A binder for the dinitrogenase iron-molybdenum cofactor biosynthesis domain-containing protein faced an awkward chemical problem: the site consisted largely of loops, rich in glycine and serine and dotted with charged residues. Such a surface offers little to bury, and its polar groups are already well served by water.

Target sequence: MKITIPMNEQKLESGVCPSFGRAPYFLLYDTNTNESKWTANNAAESSGGAGIAAAQLLADSGANTLITPRCGENAEKVLNGANIKVYRSVDRTAKENIDALIEGKLQLLSEFHAGFHGHGG

Starting minibinder sequence: SLREELYDILEEAFDVVDNAYLAGIKNIKSDPFREKVIRFLGYVEKALKEPEVRDDPNVRKLFEIAKRELEDVLRKLNQ

The predicted pose of the binder on its target:
């Protein structure tokens, strides 16, 4: 499984970046090798449309799984078209989120959106 | 939580911007959309005053980007 995570810092012990499209970095973690690869998100410098541009970068990266707290509707369409599964992050480190995904403890972001009620919080 | 509410505001603000550029400013231009841009600009400006945003350089930078991008959209809607 090749997992990608939006990150403010290039450290597994750091938290997930709250913005998918404007995060400065993406982690690519291979669960088969336990290797981490870090890439700068050049899409973050786009004036408008950075969410879609970031999704296209991930589609080309070989990732099949994204862990993020949020993902815009337009970016989600690109990711779904590339067969990238999107899971909702928990407010923990990138490593803790990876472990939670492997343990089957993360929720698909699409299932979370389907249940969103618009109550504050 | 306040943190989750702030992250919702941030992503929704970026989605507002992305929708404007994907559709084209000319095509999405309307009074309701302009009001939405103004509303999210207000949310982002308020969030920048919260210690959780203000005092975290990484998070503050994201909200500053959202503010700039919303301001650019609003400017183009008013042309």
């Amino acid at each position: 499984m090749k997992i990608t995570i939006p990150m403010n810092e290039q450290k597994l012990e750091s938290g997930v970046c709250p913005s998918f499209g404007r995060a400065p970095y993406f982690l690519l973690y291979d669960t088969n090798t336990n290797e981490s690869k870090w890439t700068a998100n050049n899409a973050a410098e786009s004036s408008g449309g950075a969410g879609i541009a970031a999704a296209q970068l991930l589609a080309d990266s070989g990732a099949n799984t994204l862990i993020t707290p949020r993902c815009g509707e337009n970016a989600e369409k690109v990711l779904n078209g590339a067969n990238i599964k999107v899971y909702r992050s928990v407010d923990r480190t990138a490593k803790e989120n990876i472990d939670a995904l492997i343990e089957g403890k993360l929720q698909l972001l699409s299932e979370f959106h389907a249940g969103f009620h618009g109550h504050g919080g | 939580s306040l943190r989750e509410e702030l992250y919702d505001i941030l992503e929704e603000a970026f989605d507002v911007v992305d929708n404007a550029y994907l559709a084209g400013i000319k095509n999405i231009k309307s009074d309701p959309f302009r009001e939405k841009v103004i509303r999210f600009l207000g949310y982002v400006e308020k969030a920048l005053k919260e210690p959780e945003v203000r005092d975290d350089p990484n998070v503050r930078k994201l909200f500053e980007i959202a503010k700039r991008e919303l301001e650019d959209v609003l400017r183009k809607l008013n042309q």

All structures and outcomes described here were computed, and none has been tested experimentally. The 79-residue binder met the target through its first and fourth helices. Each trial mutated the best design so far, termed the reference, and was judged against it.

The first trial, Y7E, replaced a tyrosine in the first helix that rested on the target's Pro18. The mutation was predicted to be neutral. The glutamate lay against target Pro69 instead, apparently exchanging one modest contact for another.

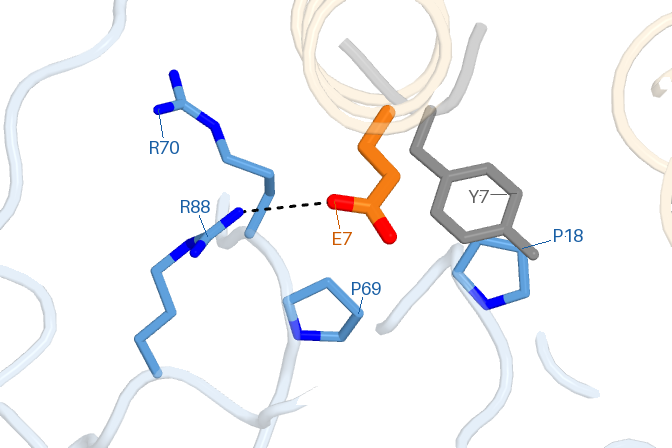
Y7E near target Pro18, Pro69, Arg70 and Arg88, with the old side chain gray, the new one orange and target residues blue. Throughout, dashed lines are the polar contacts of just the one model drawn; the text counts only contacts that most of the models share.

In trial 2, F14D removed a ring that lay against the target's Ser19 and Arg22. Predicted affinity was lower. Asp14 formed a salt bridge with Arg22, but the binder shifted, and its Asp18 lost both its own bridge to that arginine and a hydrogen bond to the target's Gly51 backbone. The neighbouring aspartates may have competed for one partner.

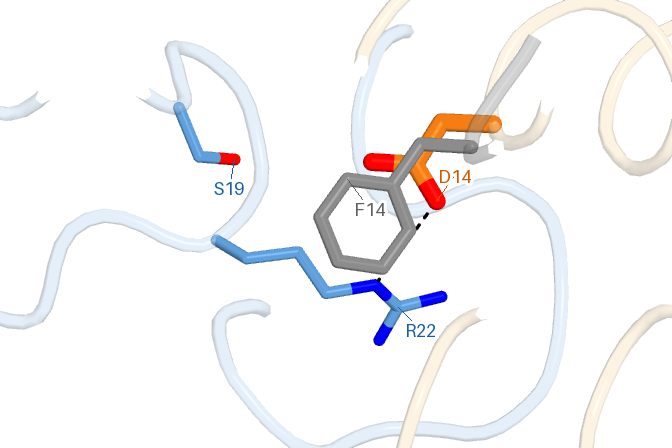
F14D beside target Ser19 and Arg22.

Trial 3 combined D18T, L62K and I65V. Asp18 had bonded to target Arg22 and the backbone of Gly49 and Gly51; on the fourth helix, Leu62 had covered target Pro18, Ser19 and Arg22, while Ile65 only grazed Arg22. The variant was a far poorer predicted binder and could not be placed reliably. Removing an acid and adding a lysine near an arginine was plausibly unfavourable, although the individual effects could not be separated.

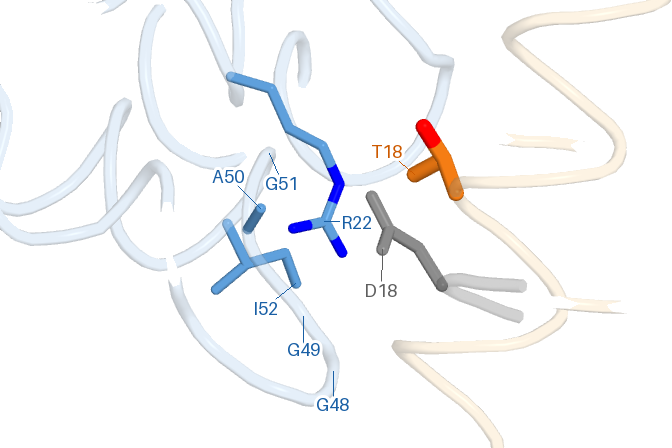
D18T with target Arg22 and Gly48 to Ile52.

Trial 4 changed the same aspartate alone, through D18L, and was predicted to be strongly deleterious. Again no dependable binding mode emerged. Leucine can neither pair with arginine nor accept hydrogen bonds through its side chain, which suggested that these polar contacts helped to position the helix.

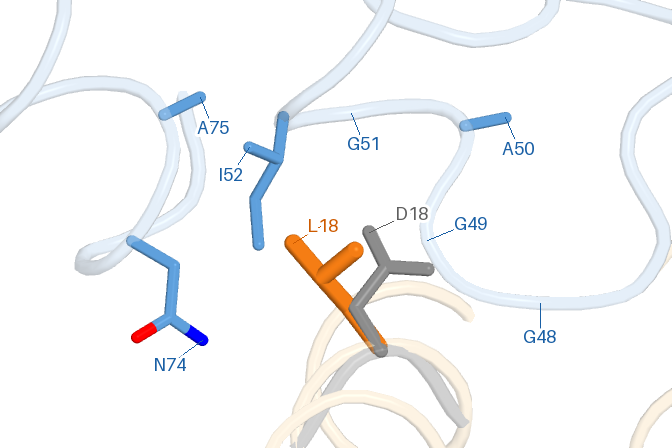
D18L laid onto the earlier design's pose, with target Gly48 to Ile52, Asn74 and Ala75.

With Y21S, trial 5 shortened a side chain that leaned on target Gly48. Predicted affinity was essentially unchanged. Serine still reached the glycine, so the ring probably contributed little.

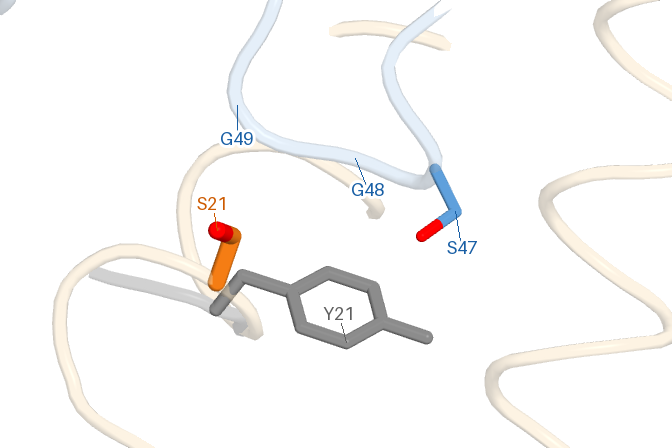
Y21S beside target Ser47, Gly48 and Gly49.

Trial 6 introduced E12N, F14D and D18E. Glu12 had no lasting target contact, Phe14 touched target Ser19 and Arg22, and Asp18 linked Arg22 with the glycine-rich loop. The combination was predicted to be beneficial and became the reference. In a shifted pose, Asp14 took over the Arg22 salt bridge and bonded to the backbone of target Ala50 and Gly51, while Glu18 hydrogen-bonded to target Asn74 and the backbone of Gly51 and Ile52. These last two residues begin a helix, where free amide groups commonly welcome carboxylates. Since F14D alone had been unfavourable, the longer Glu18 may have let each acid find its own place.

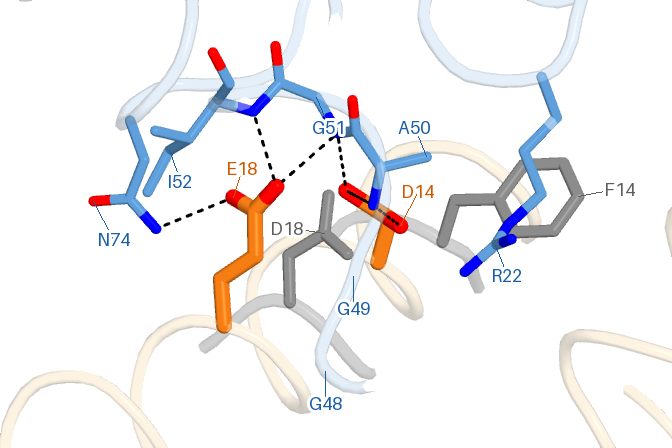
D18E and F14D with target Arg22, Gly48 to Ile52, and Asn74.

D14S, V17E and I65V followed in trial 7, altering the newly placed aspartate, a valine on target Gly48 and an isoleucine now against target Arg22. Predicted affinity fell sharply. The binder moved, and although Glu17 bonded to the target's Gly49 backbone and Val65 still met Arg22, Ser14 held no steady contact. Loss of the Asp14 carboxylate was a likely cause, though not an isolated one.

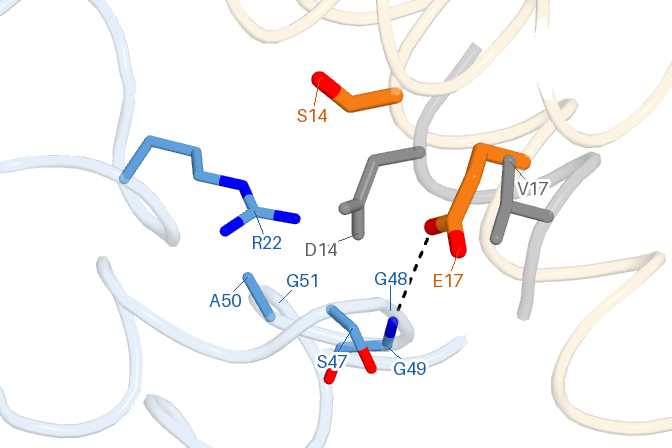
D14S and V17E with target Arg22 and Ser47 to Gly51.

Trial 8 comprised N12R, D14F and I65D. Asn12 had been free of the target, whereas Asp14 and Ile65 both engaged target Arg22. This was a much poorer predicted binder. In the altered pose, Phe14 lay against Arg22 without replacing the salt bridge or backbone bonds, and neither Arg12 nor Asp65 found a partner. The combined changes probably loosened the hold around that arginine.

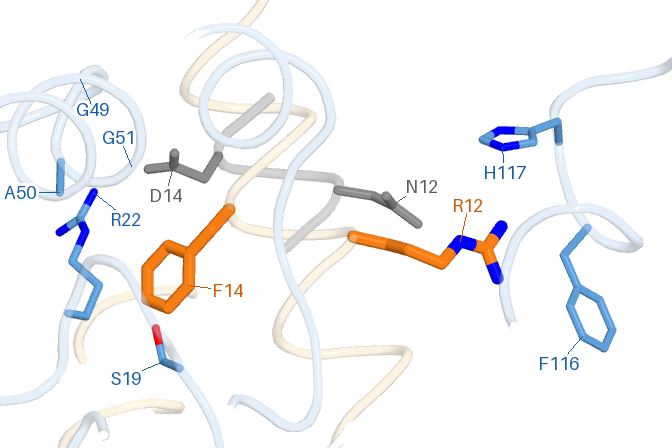
D14F and N12R with target Ser19, Arg22, Gly49 to Gly51, Phe116 and His117.

In trial 9, E18Q substituted an amide for the acid bonded to target Gly51, Ile52 and Asn74. The mutation was predicted to be deleterious. Gln18 still fitted against target Gly49 and Ile52 but made none of those hydrogen bonds, implying that the carboxylate mattered as well as the reach.

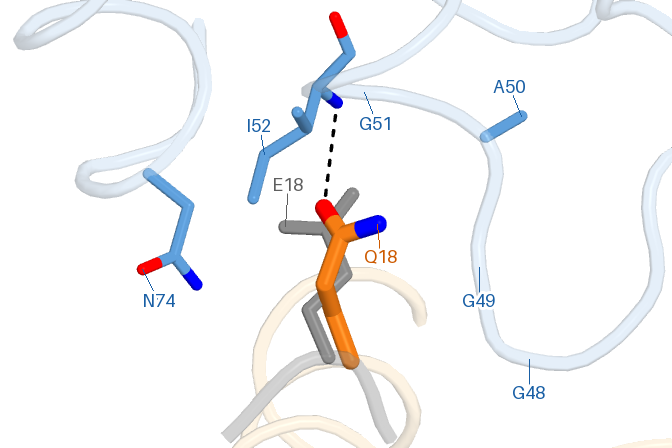
E18Q with target Gly48 to Ile52 and Asn74.

Trial 10 brought together N12I, D15A and Y21I. Asn12 lacked a partner, Tyr21 touched target Gly48, and Asp15 lay on target Gly72 and bonded to the backbone of Glu73, despite their like charges. Predicted affinity was far lower. Ile21 retained the glycine contact, but Ile12 and Ala15 engaged nothing steadily, and binder Asp14 lost its backbone hydrogen bonds. Together the mutations seemed to disturb an anchor that was itself unchanged.

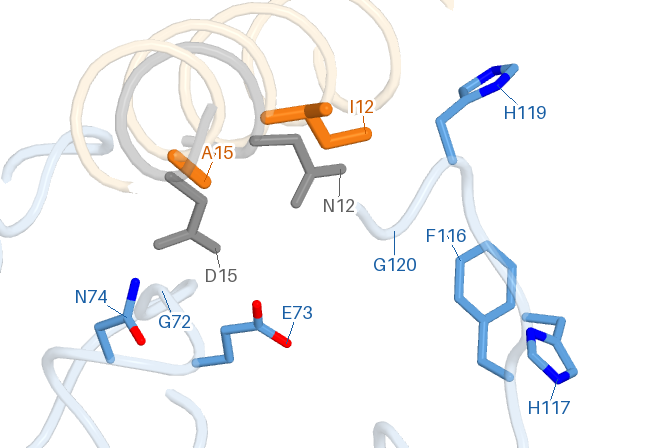
D15A and N12I with target Gly72 to Asn74, Phe116, His117, His119 and Gly120.

Y7D, E11W and K61S made up trial 11. Tyr7 had contacted target Pro18 and Arg70, Glu11 target Arg70 and Cys71, and Lys61 had paired with target Glu45. The set was predicted to be severely deleterious, and the model gave no trustworthy complex. Crowding by tryptophan or the missing salt bridge might have contributed, but no contacts were available to decide.

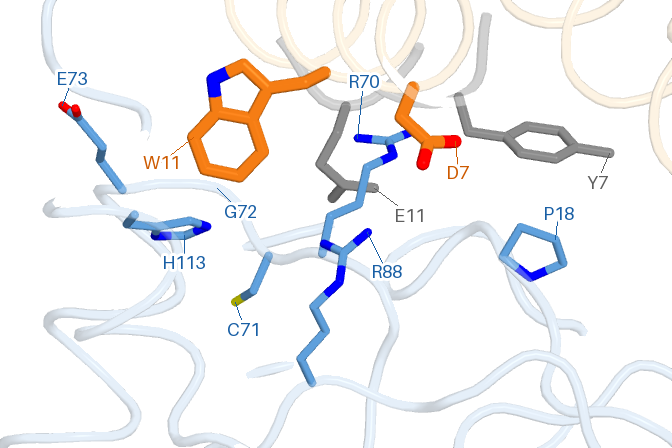
E11W and Y7D with target Pro18, Arg70 to Glu73, Arg88 and His113.

Trial 12, N12F, replaced the asparagine that had no stable target contact. Predicted affinity rose, and this variant became the reference. Phe12 settled against Phe116 and His119 near the target's C terminus, and binder Glu11 gained contacts with target Phe20, although Asp14 gave up its backbone bonds. The added aromatic packing presumably helped to outweigh that loss.

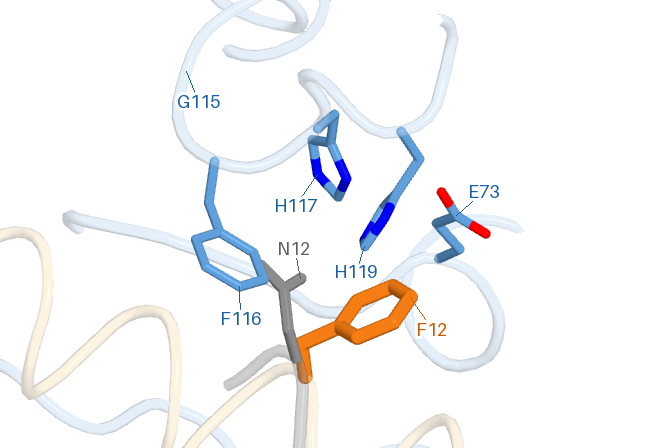
N12F with target Glu73, Gly115 to His117, and His119.

In trial 13, D14Q altered the aspartate that paired with target Arg22 and touched Gly49 and Ala50. The result was a far poorer predicted binder. Gln14 hydrogen-bonded to target Ser19 instead, and either its neutrality or its extra length could have been responsible.

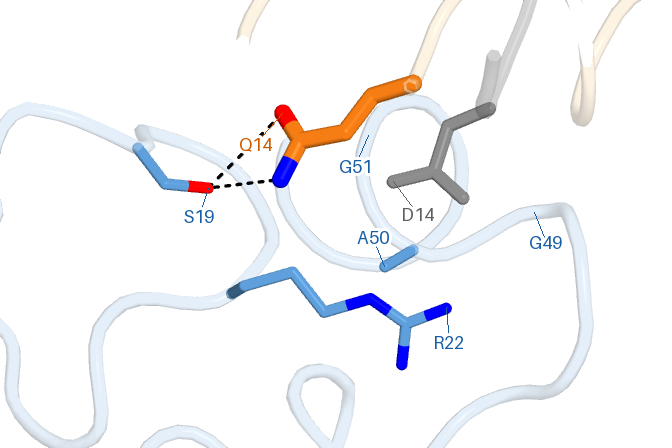
D14Q with target Ser19, Arg22 and Gly49 to Gly51.

Trial 14 returned the same aspartate to its starting identity through D14F. Predicted affinity dropped steeply. The pose changed, and the ring merely rested on target Arg22. Phenylalanine had probably been acceptable at the outset because binder Asp18 then supplied a salt bridge to that arginine.

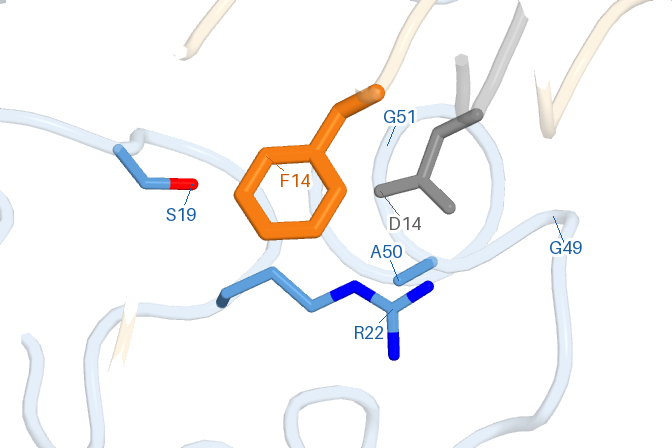
D14F with target Ser19, Arg22 and Gly49 to Gly51.

D14E, in trial 15, lengthened this partner of target Arg22 by one methylene group while preserving its charge. It too was predicted to be strongly deleterious. The binder shifted, and Glu14 bonded to target Ser19 with no bridge to Arg22. Charge alone thus appeared insufficient, and the shorter side chain seemed to fit between arginine and loop.

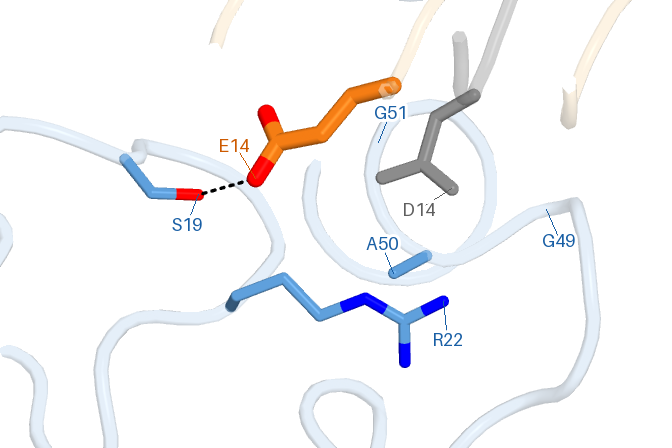
D14E with target Ser19, Arg22 and Gly49 to Gly51.

Trial 16, F12H, exchanged the ring lying on target Phe116 and His119 for an imidazole. The variant was a poorer predicted binder. His12 kept no consistent contact, perhaps because a smaller, more polar ring gained less from leaving water.

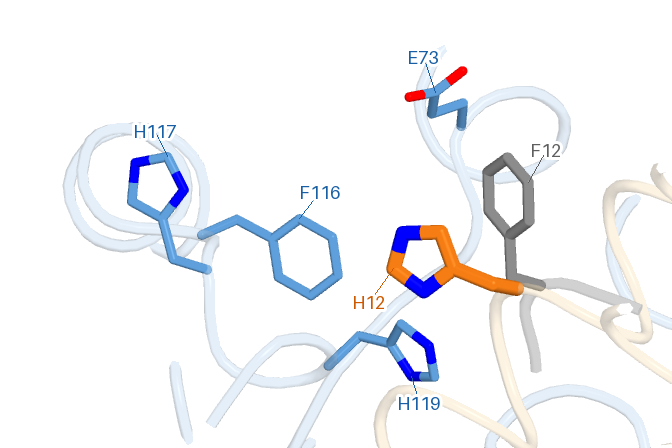
F12H with target Glu73, Phe116, His117 and His119.

Trial 17 applied Y7E to a reference in which Tyr7 touched target Arg70 as well as Pro18. Predicted affinity was higher, and the mutation was retained. Glu7 lay along target Pro18, Pro69 and Arg70 and formed a salt bridge with Arg70. That bridge had been absent in trial 1, so the intervening change of pose had probably brought the arginine within reach.

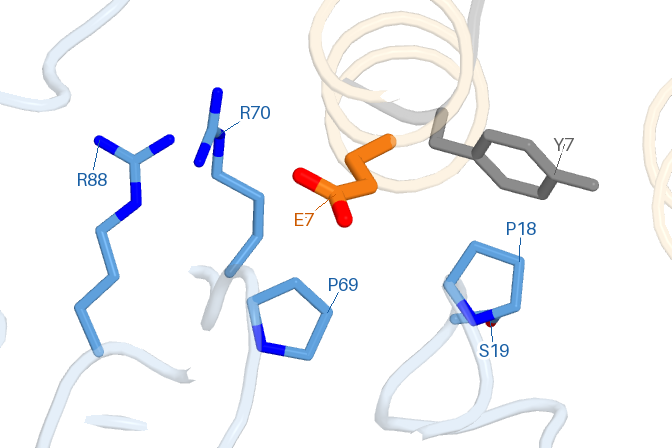
Y7E with target Pro18, Ser19, Pro69, Arg70 and Arg88.

This design was the best overall, carrying Y7E, E12F, F14D and D18E relative to the start, and it was a far better predicted binder with a confidently modelled interface.

Final sequence: SLREELEDILEFADDVVENAYLAGIKNIKSDPFREKVIRFLGYVEKALKEPEVRDDPNVRKLFEIAKRELEDVLRKLNQ

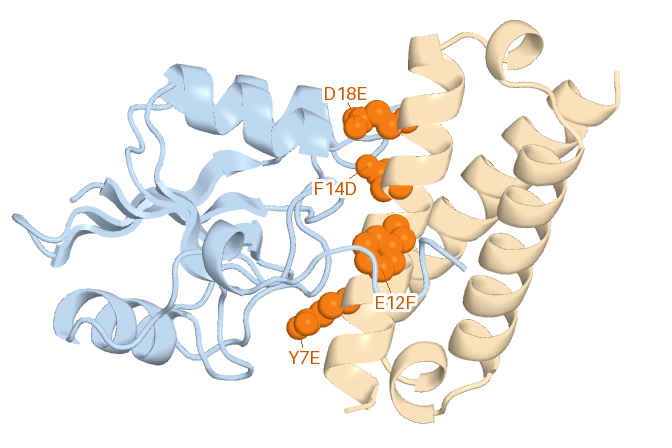
The whole final complex, with the target pale blue, the binder pale orange and side chains that differ from the start as orange spheres.

Overall, the predictions favoured an acidic face on the binder's first helix, matched to the target's arginines and exposed backbone. Its core was a short carboxylate at position 14, for target Arg22, Ala50 and Gly51, together with a longer one at position 18, for target Gly51, Ile52 and Asn74. Binder Glu7 and Asp8 paired with target Arg70, and Glu11 bonded to the target's Gly72 backbone. From the fourth helix, Leu62 and Ile65 provided nonpolar cover around target Arg22, while Glu69 paired with it. Phenylalanine was favoured at position 12, although its contacts did not persist in the final model, leaving its role uncertain; position 21 tolerated a small side chain in the starting design. The predictions argued against lengthening or neutralising Asp14 once Glu18 was present, removing the charge at position 18, or placing aspartate at both positions.